# Side-chain requirements of a minibinder against a perlucin-like protein

The target was a perlucin-like protein from the abalone *Haliotis*, and the sequence studied may represent a single domain of it. The binding site comprised one face of a helix, the neighbouring loops and a small part of a strand. All structures and effects described here were predicted, and none rests on a binding measurement.

Target sequence: MSTAMAPHQVLTLMVVGVCMFMQVQGDRCPLGFVRYKTSCYWFSTTKGSFSEARSMCRYLRSDLAKVTSKDEDDFIRHFALVRGKAEAYYLGGTDLRLEGRWMWEGEETQMPYTNWGSGQPNGRNKQNCIDIRKSVQNYKWNDIECHGIYNFICECSVLK

Starting minibinder, 64 residues: MPELTPKQRAALERQIAEIEAMIAHILESGDDQPEVLAALQRMLARLERHYADGDPSLVDVDDD

Here is the predicted structure of the unmutated complex.
Amino acid sequence: MSTAMAPHQVLTLMVVGVCMFMQVQGDRCPLGFVRYKTSCYWFSTTKGSFSEARSMCRYLRSDLAKVTSKDEDDFIRHFALVRGKAEAYYLGGTDLRLEGRWMWEGEETQMPYTNWGSGQPNGRNKQNCIDIRKSVQNYKWNDIECHGIYNFICECSVLK
Amino acid sequence: MPELTPKQRAALERQIAEIEAMIAHILESGDDQPEVLAALQRMLARLERHYADGDPSLVDVDDD
């Protein structure tokens, strides 16, 4: 009785092996991150508060995502809808320094680009963090309390 | 009386294992990241409480 492998099975193993060694030159992101233009994004698999999310992004040598253009916003929303699929993801913006004035973490000026959902922001003093949320017009922006436990998006620059 | 489905239980187990691995990596490396370690420990404790209590609220799995 022979248990020799079929040629198709041998080719399949060779293909898998080649894929393991393939490397996207000049387009590298850390494992688990997805690339868009010059940035890499990680859509978390775990949930945390805003401060926990920020700490986990730092562990991954990244920061909570800053969405600064329509093109970036379109990419993030599409990926969240098709692949990520969590109900909500924290972004790296707050109005904690001055209520009503939304700024990205580490920046000193108000956001130039926003994509608030209809009627948002609406939480005033109590909701000082930003998420994108499926129930808000397919991941438009929503203000939320910073201690809520949600998924989050980390962002870093493409590795050279 | 809370109950976890098999998919919800597995999802919590995967998240717990992932956070445990990150904590172990920090401790084994000797990397002094106390804020990150504390955050991971809080996340782990919360996941373990939900697992023990059968609370699925940290899980977004489809039953299908």

The target helix presented M56 and Y59 alongside the polar E52, S55 and R58, while the target loops supplied T45, T46, K47, K85 and I149, among others. The binder met this surface with two helices and a C-terminal loop. Each mutant was made from the best design so far and compared with it, and every substitution refers to the binder.

## Polar contacts of the two helices

The first mutant carried E18D in helix 1, where the glutamate had formed a hydrogen bond with target T45. The variant showed neither gain nor loss in predicted binding, and the starting design was retained. The shorter aspartate made no lasting contact with the target, which suggested that the hydrogen bond had contributed little.

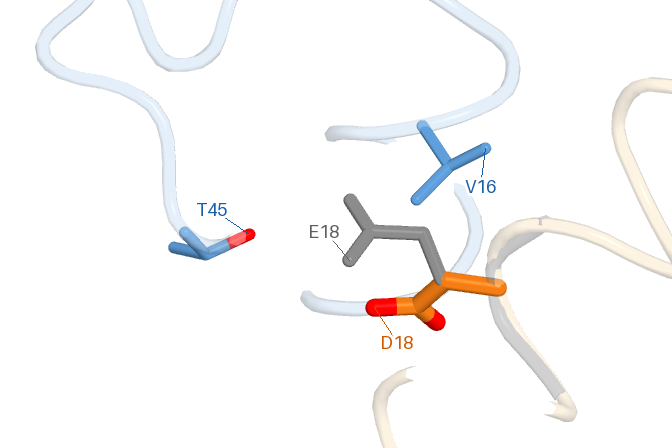
E18D near target V16 and T45, with the old binder laid onto the new pose, the old side chain in gray, the new one in orange and target residues in blue. In every panel, a dashed line is a polar contact in that particular model; the text counts only contacts that most of the models share.

The next mutant combined E18K with E35K, R42M and R46L in helix 2. Besides the bond to T45, the original residues had supplied salt bridges from E35 to target R58 and from both arginines to target E52, with R46 also resting against target I149. Edited in this way, the binder was predicted to bind far less strongly. It could not be placed reliably on the target. Lost charge complementarity was a plausible cause, although the four effects could not be separated.

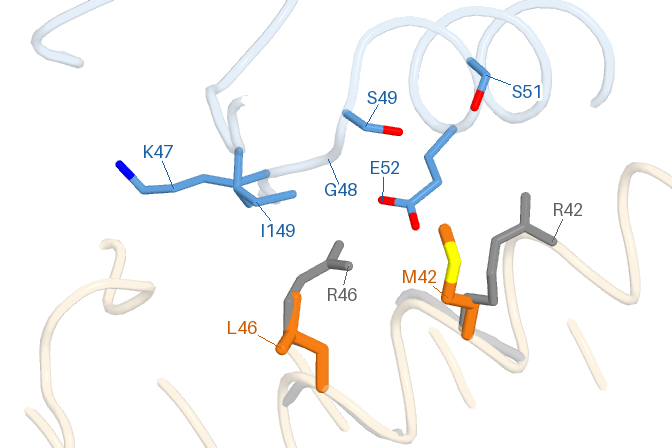
R46L and R42M, laid onto the earlier pose, near target K47, S51, E52 and I149.

M22D, H25A, A39H and R42K altered both helices. Binder M22 had lain against target M56 and Y59, H25 had hydrogen-bonded to that tyrosine, and A39 and R42 had met target E52. With these substitutions, the binder was expected to bind far less avidly, and no dependable pose emerged. Placing a short, charged aspartate against a nonpolar patch may have been costly, but the other changes could equally have contributed.

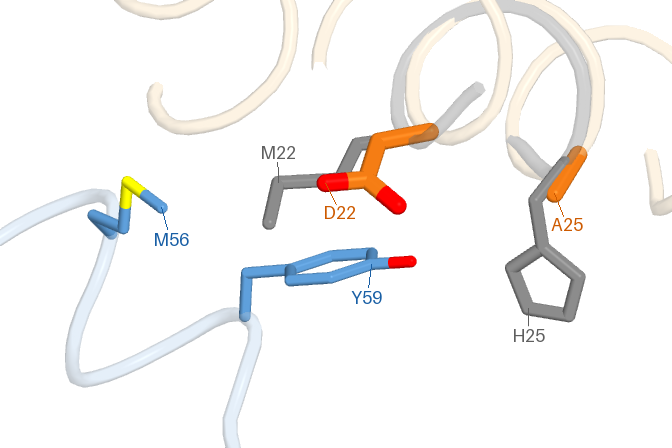
M22D and H25A, laid onto the earlier pose, beside target M56 and Y59.

R46L was then examined alone, replacing the helix 2 arginine that paired with target E52 and leaned on I149. The variant was dropped, as its predicted binding was far worse. Its position on the target was uncertain. Leucine offers nonpolar surface but neither the charge nor the reach of arginine, so one or both properties probably mattered.

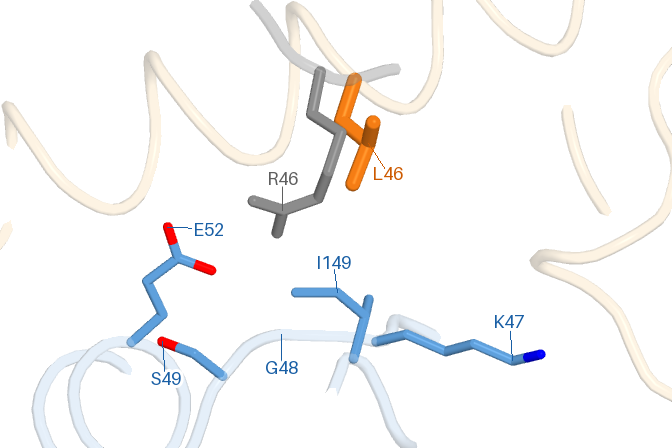
R46L near target K47, G48, E52 and I149.

R46Y exchanged the same arginine, with its contacts to target E52 and I149, for an aromatic residue. This binder was also computed to bind far less strongly, and it lacked a credible pose. A large side chain capable of hydrogen bonding was apparently insufficient, strengthening the inference that this position needed a positive charge.

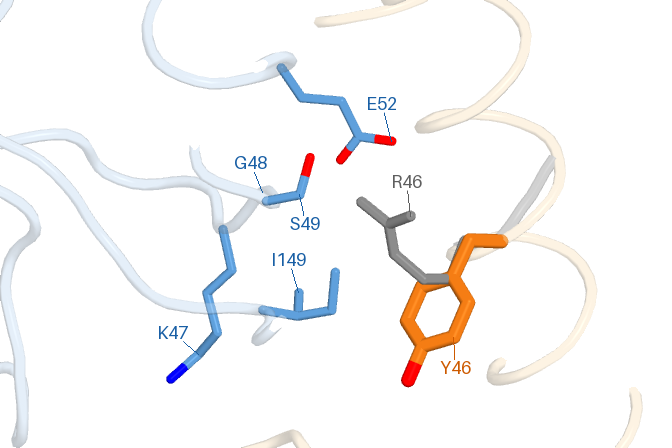
R46Y, laid onto the earlier pose, near target K47, G48, E52 and I149.

## The surface from T45 to Y59

Another mutant combined I26V in helix 1, V36S and A39I in helix 2, and L58D in the terminal loop. On the target, I26 had contacted Y59, V36 had contacted S55 and Y59, A39 had faced E52, and L58 had met I149. The predictions indicated much less avid binding and gave no trustworthy arrangement of the complex. Reduced nonpolar surface and crowding at position 39 were both possible explanations.

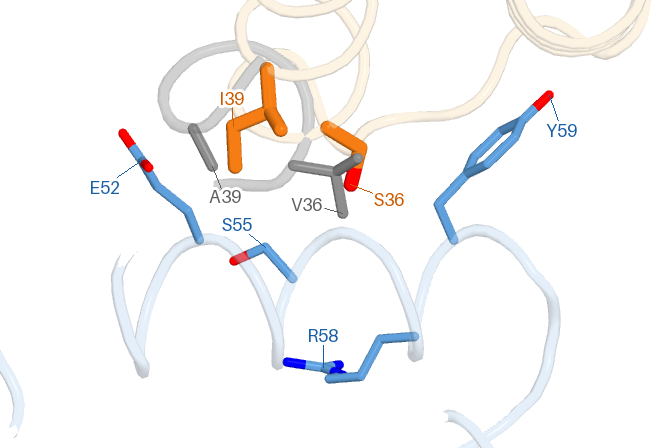
V36S and A39I beside target E52, S55, R58 and Y59.

Q15V, M22R, L40V and V59A were introduced together. In helix 1, Q15 had rested on target T46 and M22 on target M56 and Y59, whereas L40 in helix 2 and V59 in the loop had only grazed target M56 and K47, respectively. The variant was discarded because its modelled binding was far worse. Without a reliable pose, the loss could not be traced to any one substitution.

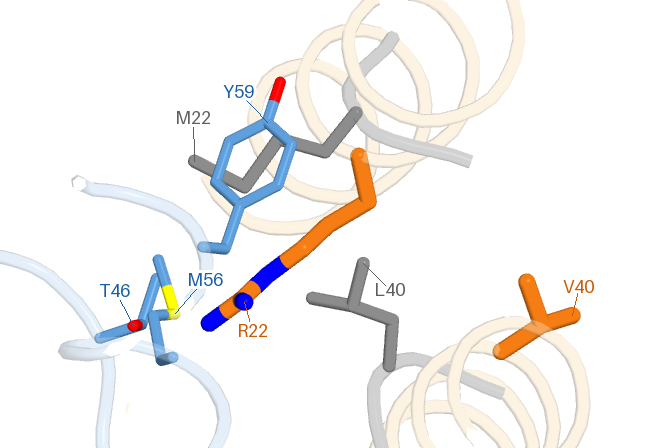
M22R and L40V, laid onto the earlier pose, near target T46, M56 and Y59.

E18V placed a small nonpolar residue where glutamate had hydrogen-bonded to target T45. So edited, the binder was predicted to bind about as strongly as before, and the change was not kept. Valine, like aspartate, made no persistent contact, again implying that the hydrogen bond was dispensable.

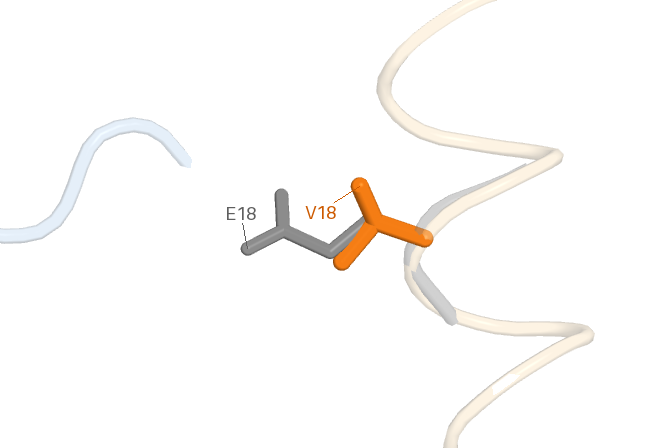
E18V, with the old binder laid onto the new pose and no target residue close enough to be drawn.

L40F changed a helix 2 leucine that had only brushed target M56. With this substitution, the binder was expected to bind far more avidly, and it became the best design so far. F40 lay against both M56 and Y59 of the target, so the larger ring probably filled space that leucine had left open. Elsewhere, binder D60 gained a contact with target K85, and binder E18 lost its hydrogen bond to T45.

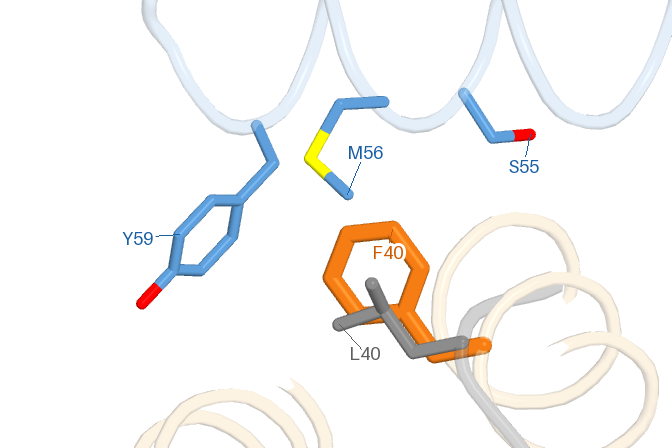
L40F beside target S55, M56 and Y59.

On the L40F background, Q41R altered the adjacent helix 2 residue, which had no regular contact with the target. The variant brought no predicted gain or loss and was not retained. The arginine likewise found no partner, consistent with a position outside the interface.

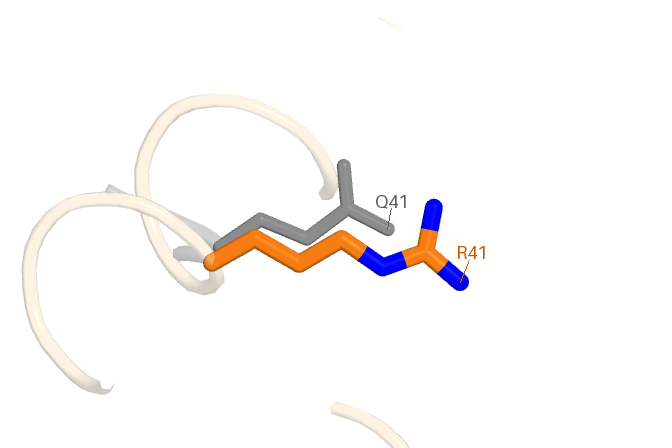
Q41R, with no target residue close enough to be drawn.

Q15D replaced a helix 1 glutamine that, in this background, touched target T46 and hydrogen-bonded to the backbone of T45. The edited binder was computed to bind about as strongly, leaving the best design so far unchanged. Aspartate kept the T46 contact but not the hydrogen bond, which therefore appeared to be of little importance.

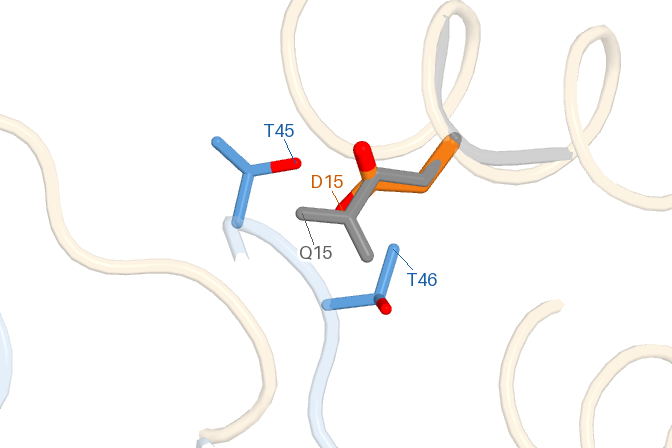
Q15D beside target T45 and T46, with the old binder laid onto the new pose.

M22H, I26R, F40Y and D62L followed as a group. Binder M22 and F40 had both covered target M56 and Y59, I26 had also met that tyrosine, and D62 in the terminal loop had no consistent partner. The mutant was expected to bind far less avidly, and its placement was unresolved. Adding polar groups at three positions around one nonpolar patch was a likely cause, though none could be singled out.

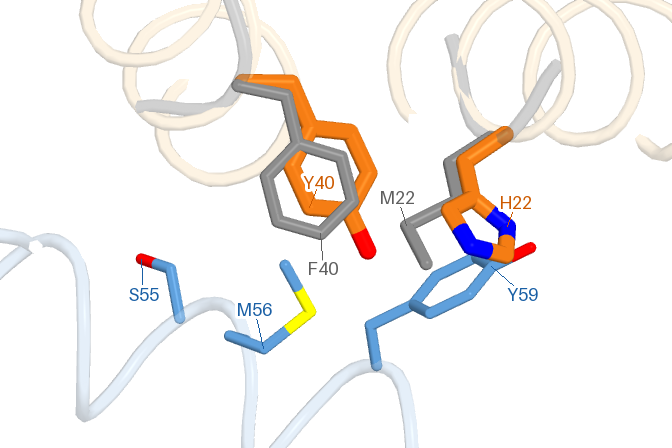
M22H and F40Y, laid onto the earlier pose, beside target S55, M56 and Y59.

## The terminal loop and helix 1

The helix 1 substitutions Q15D, E20R and M22R were combined with D60N in the terminal loop. Q15 had contacted target T45 and T46, E20 had no stable partner, and M22 had covered target M56 and Y59. D60 had formed a salt bridge with target K47 and touched K85. Predicted binding was essentially unchanged, and the variant was not adopted.

Binder D15 still met T46, and R22 lay against M56 and Y59, presumably through the nonpolar part of its side chain. N60 kept the K85 contact and exchanged the salt bridge for a hydrogen bond to the backbone of target T45. Arginine could thus be accommodated at position 22 in this setting, although gains and losses within the group may have cancelled.

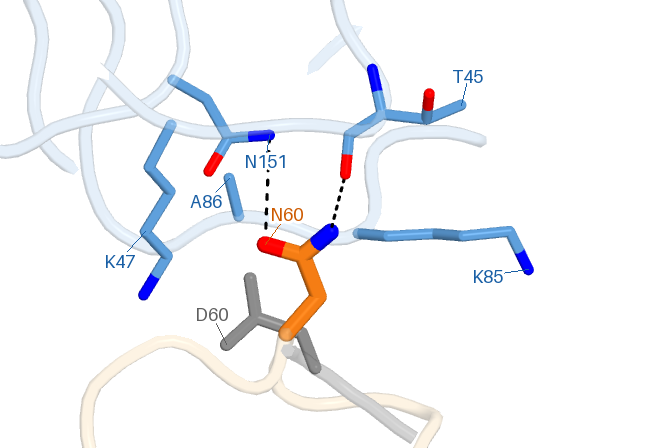
D60N among target T45, K47, K85, A86 and N151.

The next mutant carried Q15F, R42K, L58V and D60E. Q15 had engaged target T45 and T46, R42 had paired with target E52, L58 had lightly touched target K47 and I149, and D60 had met target K47 and K85. With these edits, the binder was predicted to bind far less strongly.

F15 lay against both threonines, V58 made only glancing contacts, and E60 kept the salt bridge to K47 while touching target A86. K42, however, scarcely reached E52, and binder H25 no longer rested against target Y59. The lost salt bridge at position 42 was a reasonable suspect, but R42K was not tested alone.

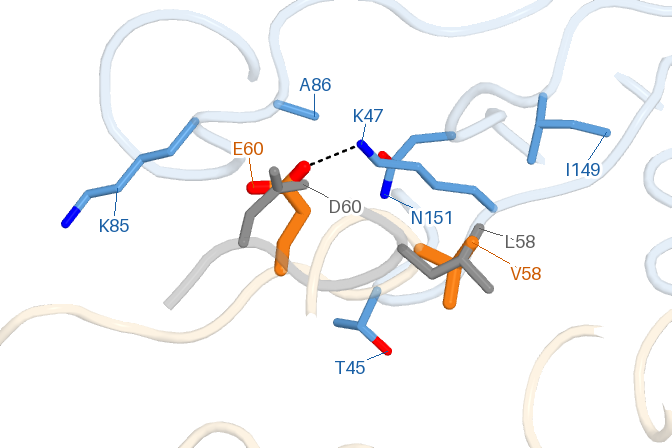
D60E and L58V near target T45, K47, K85, A86 and I149.

D60E was then made by itself, lengthening the acidic residue that paired with target K47 and touched K85. The binder was expected to bind much as before, and the substitution was not kept. E60 preserved the salt bridge and lay against target K47, K85 and A86. This tolerance suggested that the preceding loss had depended on one or more of the other three changes.

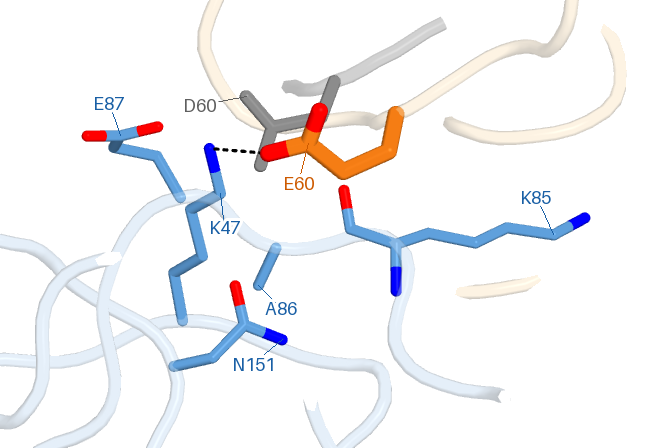
D60E among target K47, K85, A86, E87 and N151.

S57Q altered a terminal loop serine that had made only marginal contact with target K47. The variant was rejected, with far worse predicted binding. Q57 had no sustained contact, the binder shifted on the target, and both the hydrogen bond from Q15 to target T45 and the contact between D60 and target K85 disappeared. These contacts alone did not explain so large an effect. Serine may have supported a loop conformation that helped to seat the binder.

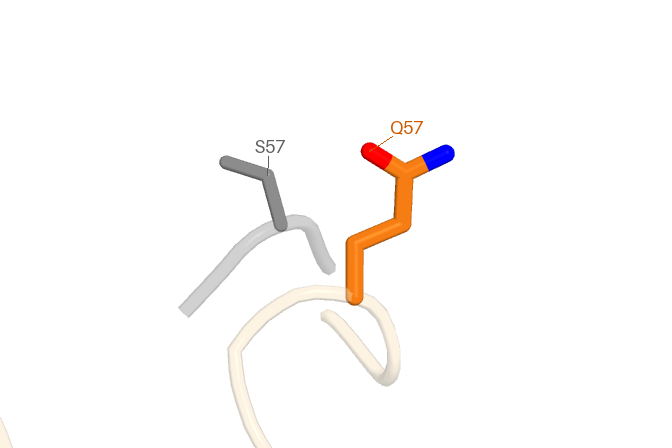
S57Q, with no target residue near enough to be shown.

## The helical faces opposite T46 and E52

E3N and Q33M, both in loops, were combined with Q15D and E18M in helix 1. Of the original residues, only Q15 had steadily contacted the target in this background, at T45 and T46. The edited binder was predicted to bind more strongly and became the best design so far, with all four substitutions carried forward.

D15 and M18 both lay against target T46, M33 grazed target Y59, and N3 made no lasting contact. Because Q15D alone had been neutral, the new packing by the long, flexible M18 was a plausible source of the gain, although its contribution was not isolated.

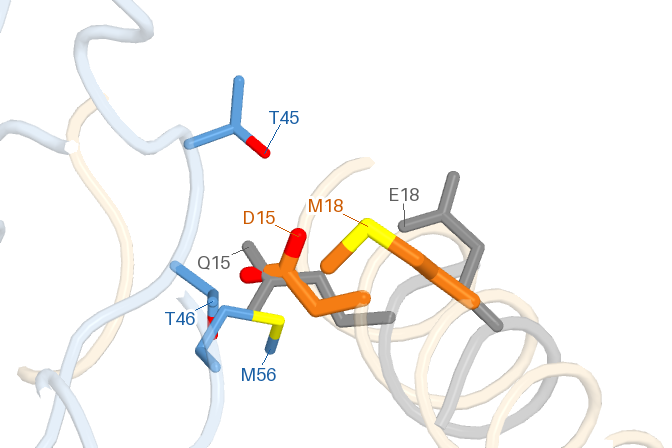
Q15D and E18M near target T45, T46 and M56.

From that design, a mutant was made with D15E, I26L, A39I and R46I. D15 had touched target T46, I26 target Y59 and A39 target E52, while R46 had paired with E52 and rested on target I149. With these substitutions, the binder was expected to bind far less avidly, and no reliable pose was obtained. The result agreed with the earlier replacements of R46, though the other changes may have added to the loss.

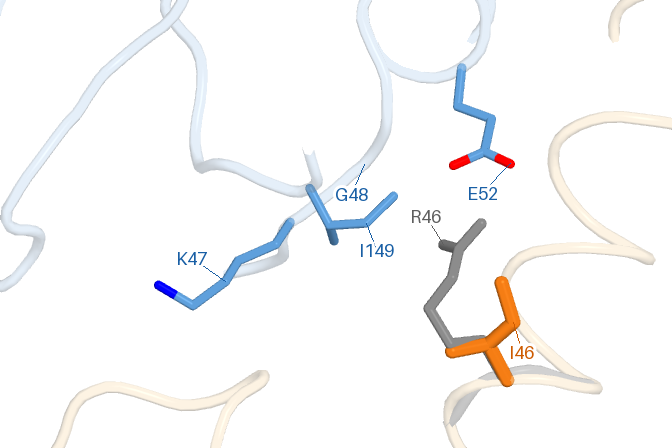
R46I, laid onto the earlier pose, near target K47, G48, E52 and I149.

## The interface as a whole

The best design overall carried E3N, Q15D, E18M, Q33M and L40F, and it was predicted to bind far better than the starting binder. Its interface was modelled with confidence and also included a salt bridge between binder D62 and target K85.

Final sequence: MPNLTPKQRAALERDIAMIEAMIAHILESGDDMPEVLAAFQRMLARLERHYADGDPSLVDVDDD

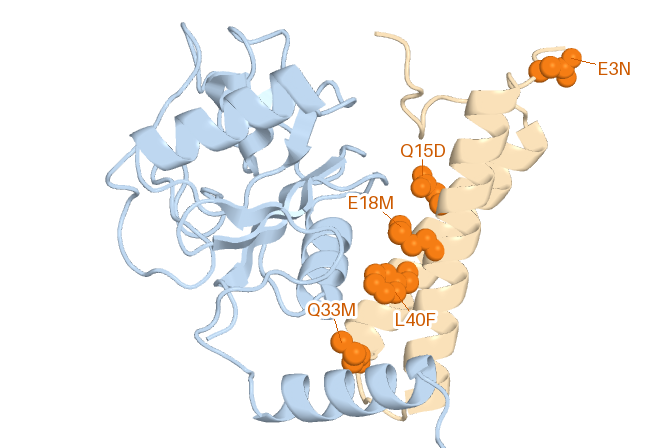
The whole final complex, with the target in pale blue, the binder in pale orange and side chains that differ from the start as orange spheres.

The predictions favored a binder that covered target M56 and Y59 with largely nonpolar side chains. Phenylalanine at position 40 had the clearest support, and it sat among binder M22, I26, V36 and M43, with H25 hydrogen-bonding to the tyrosine. Beside this patch, the favored designs matched the target's charges, with R42 and R46 opposite target E52, E35 opposite target R58, and acidic loop residues near target K47 and K85. Among these charged residues, only R46 was shown to be important by single substitutions.

Near target T45 and T46, the predictions tolerated the loss of hydrogen bonds from binder positions 15 and 18, and they may have rewarded the added packing of methionine at 18. Position 41 accepted arginine, and position 60 accepted either acid. The predictions argued most directly against replacing R46 with an uncharged residue or S57 with glutamine. Less certainly, because the evidence came from combined substitutions, they also disfavored lysine at 42, bulky residues at 39, and the introduction of several polar groups around target M56 and Y59.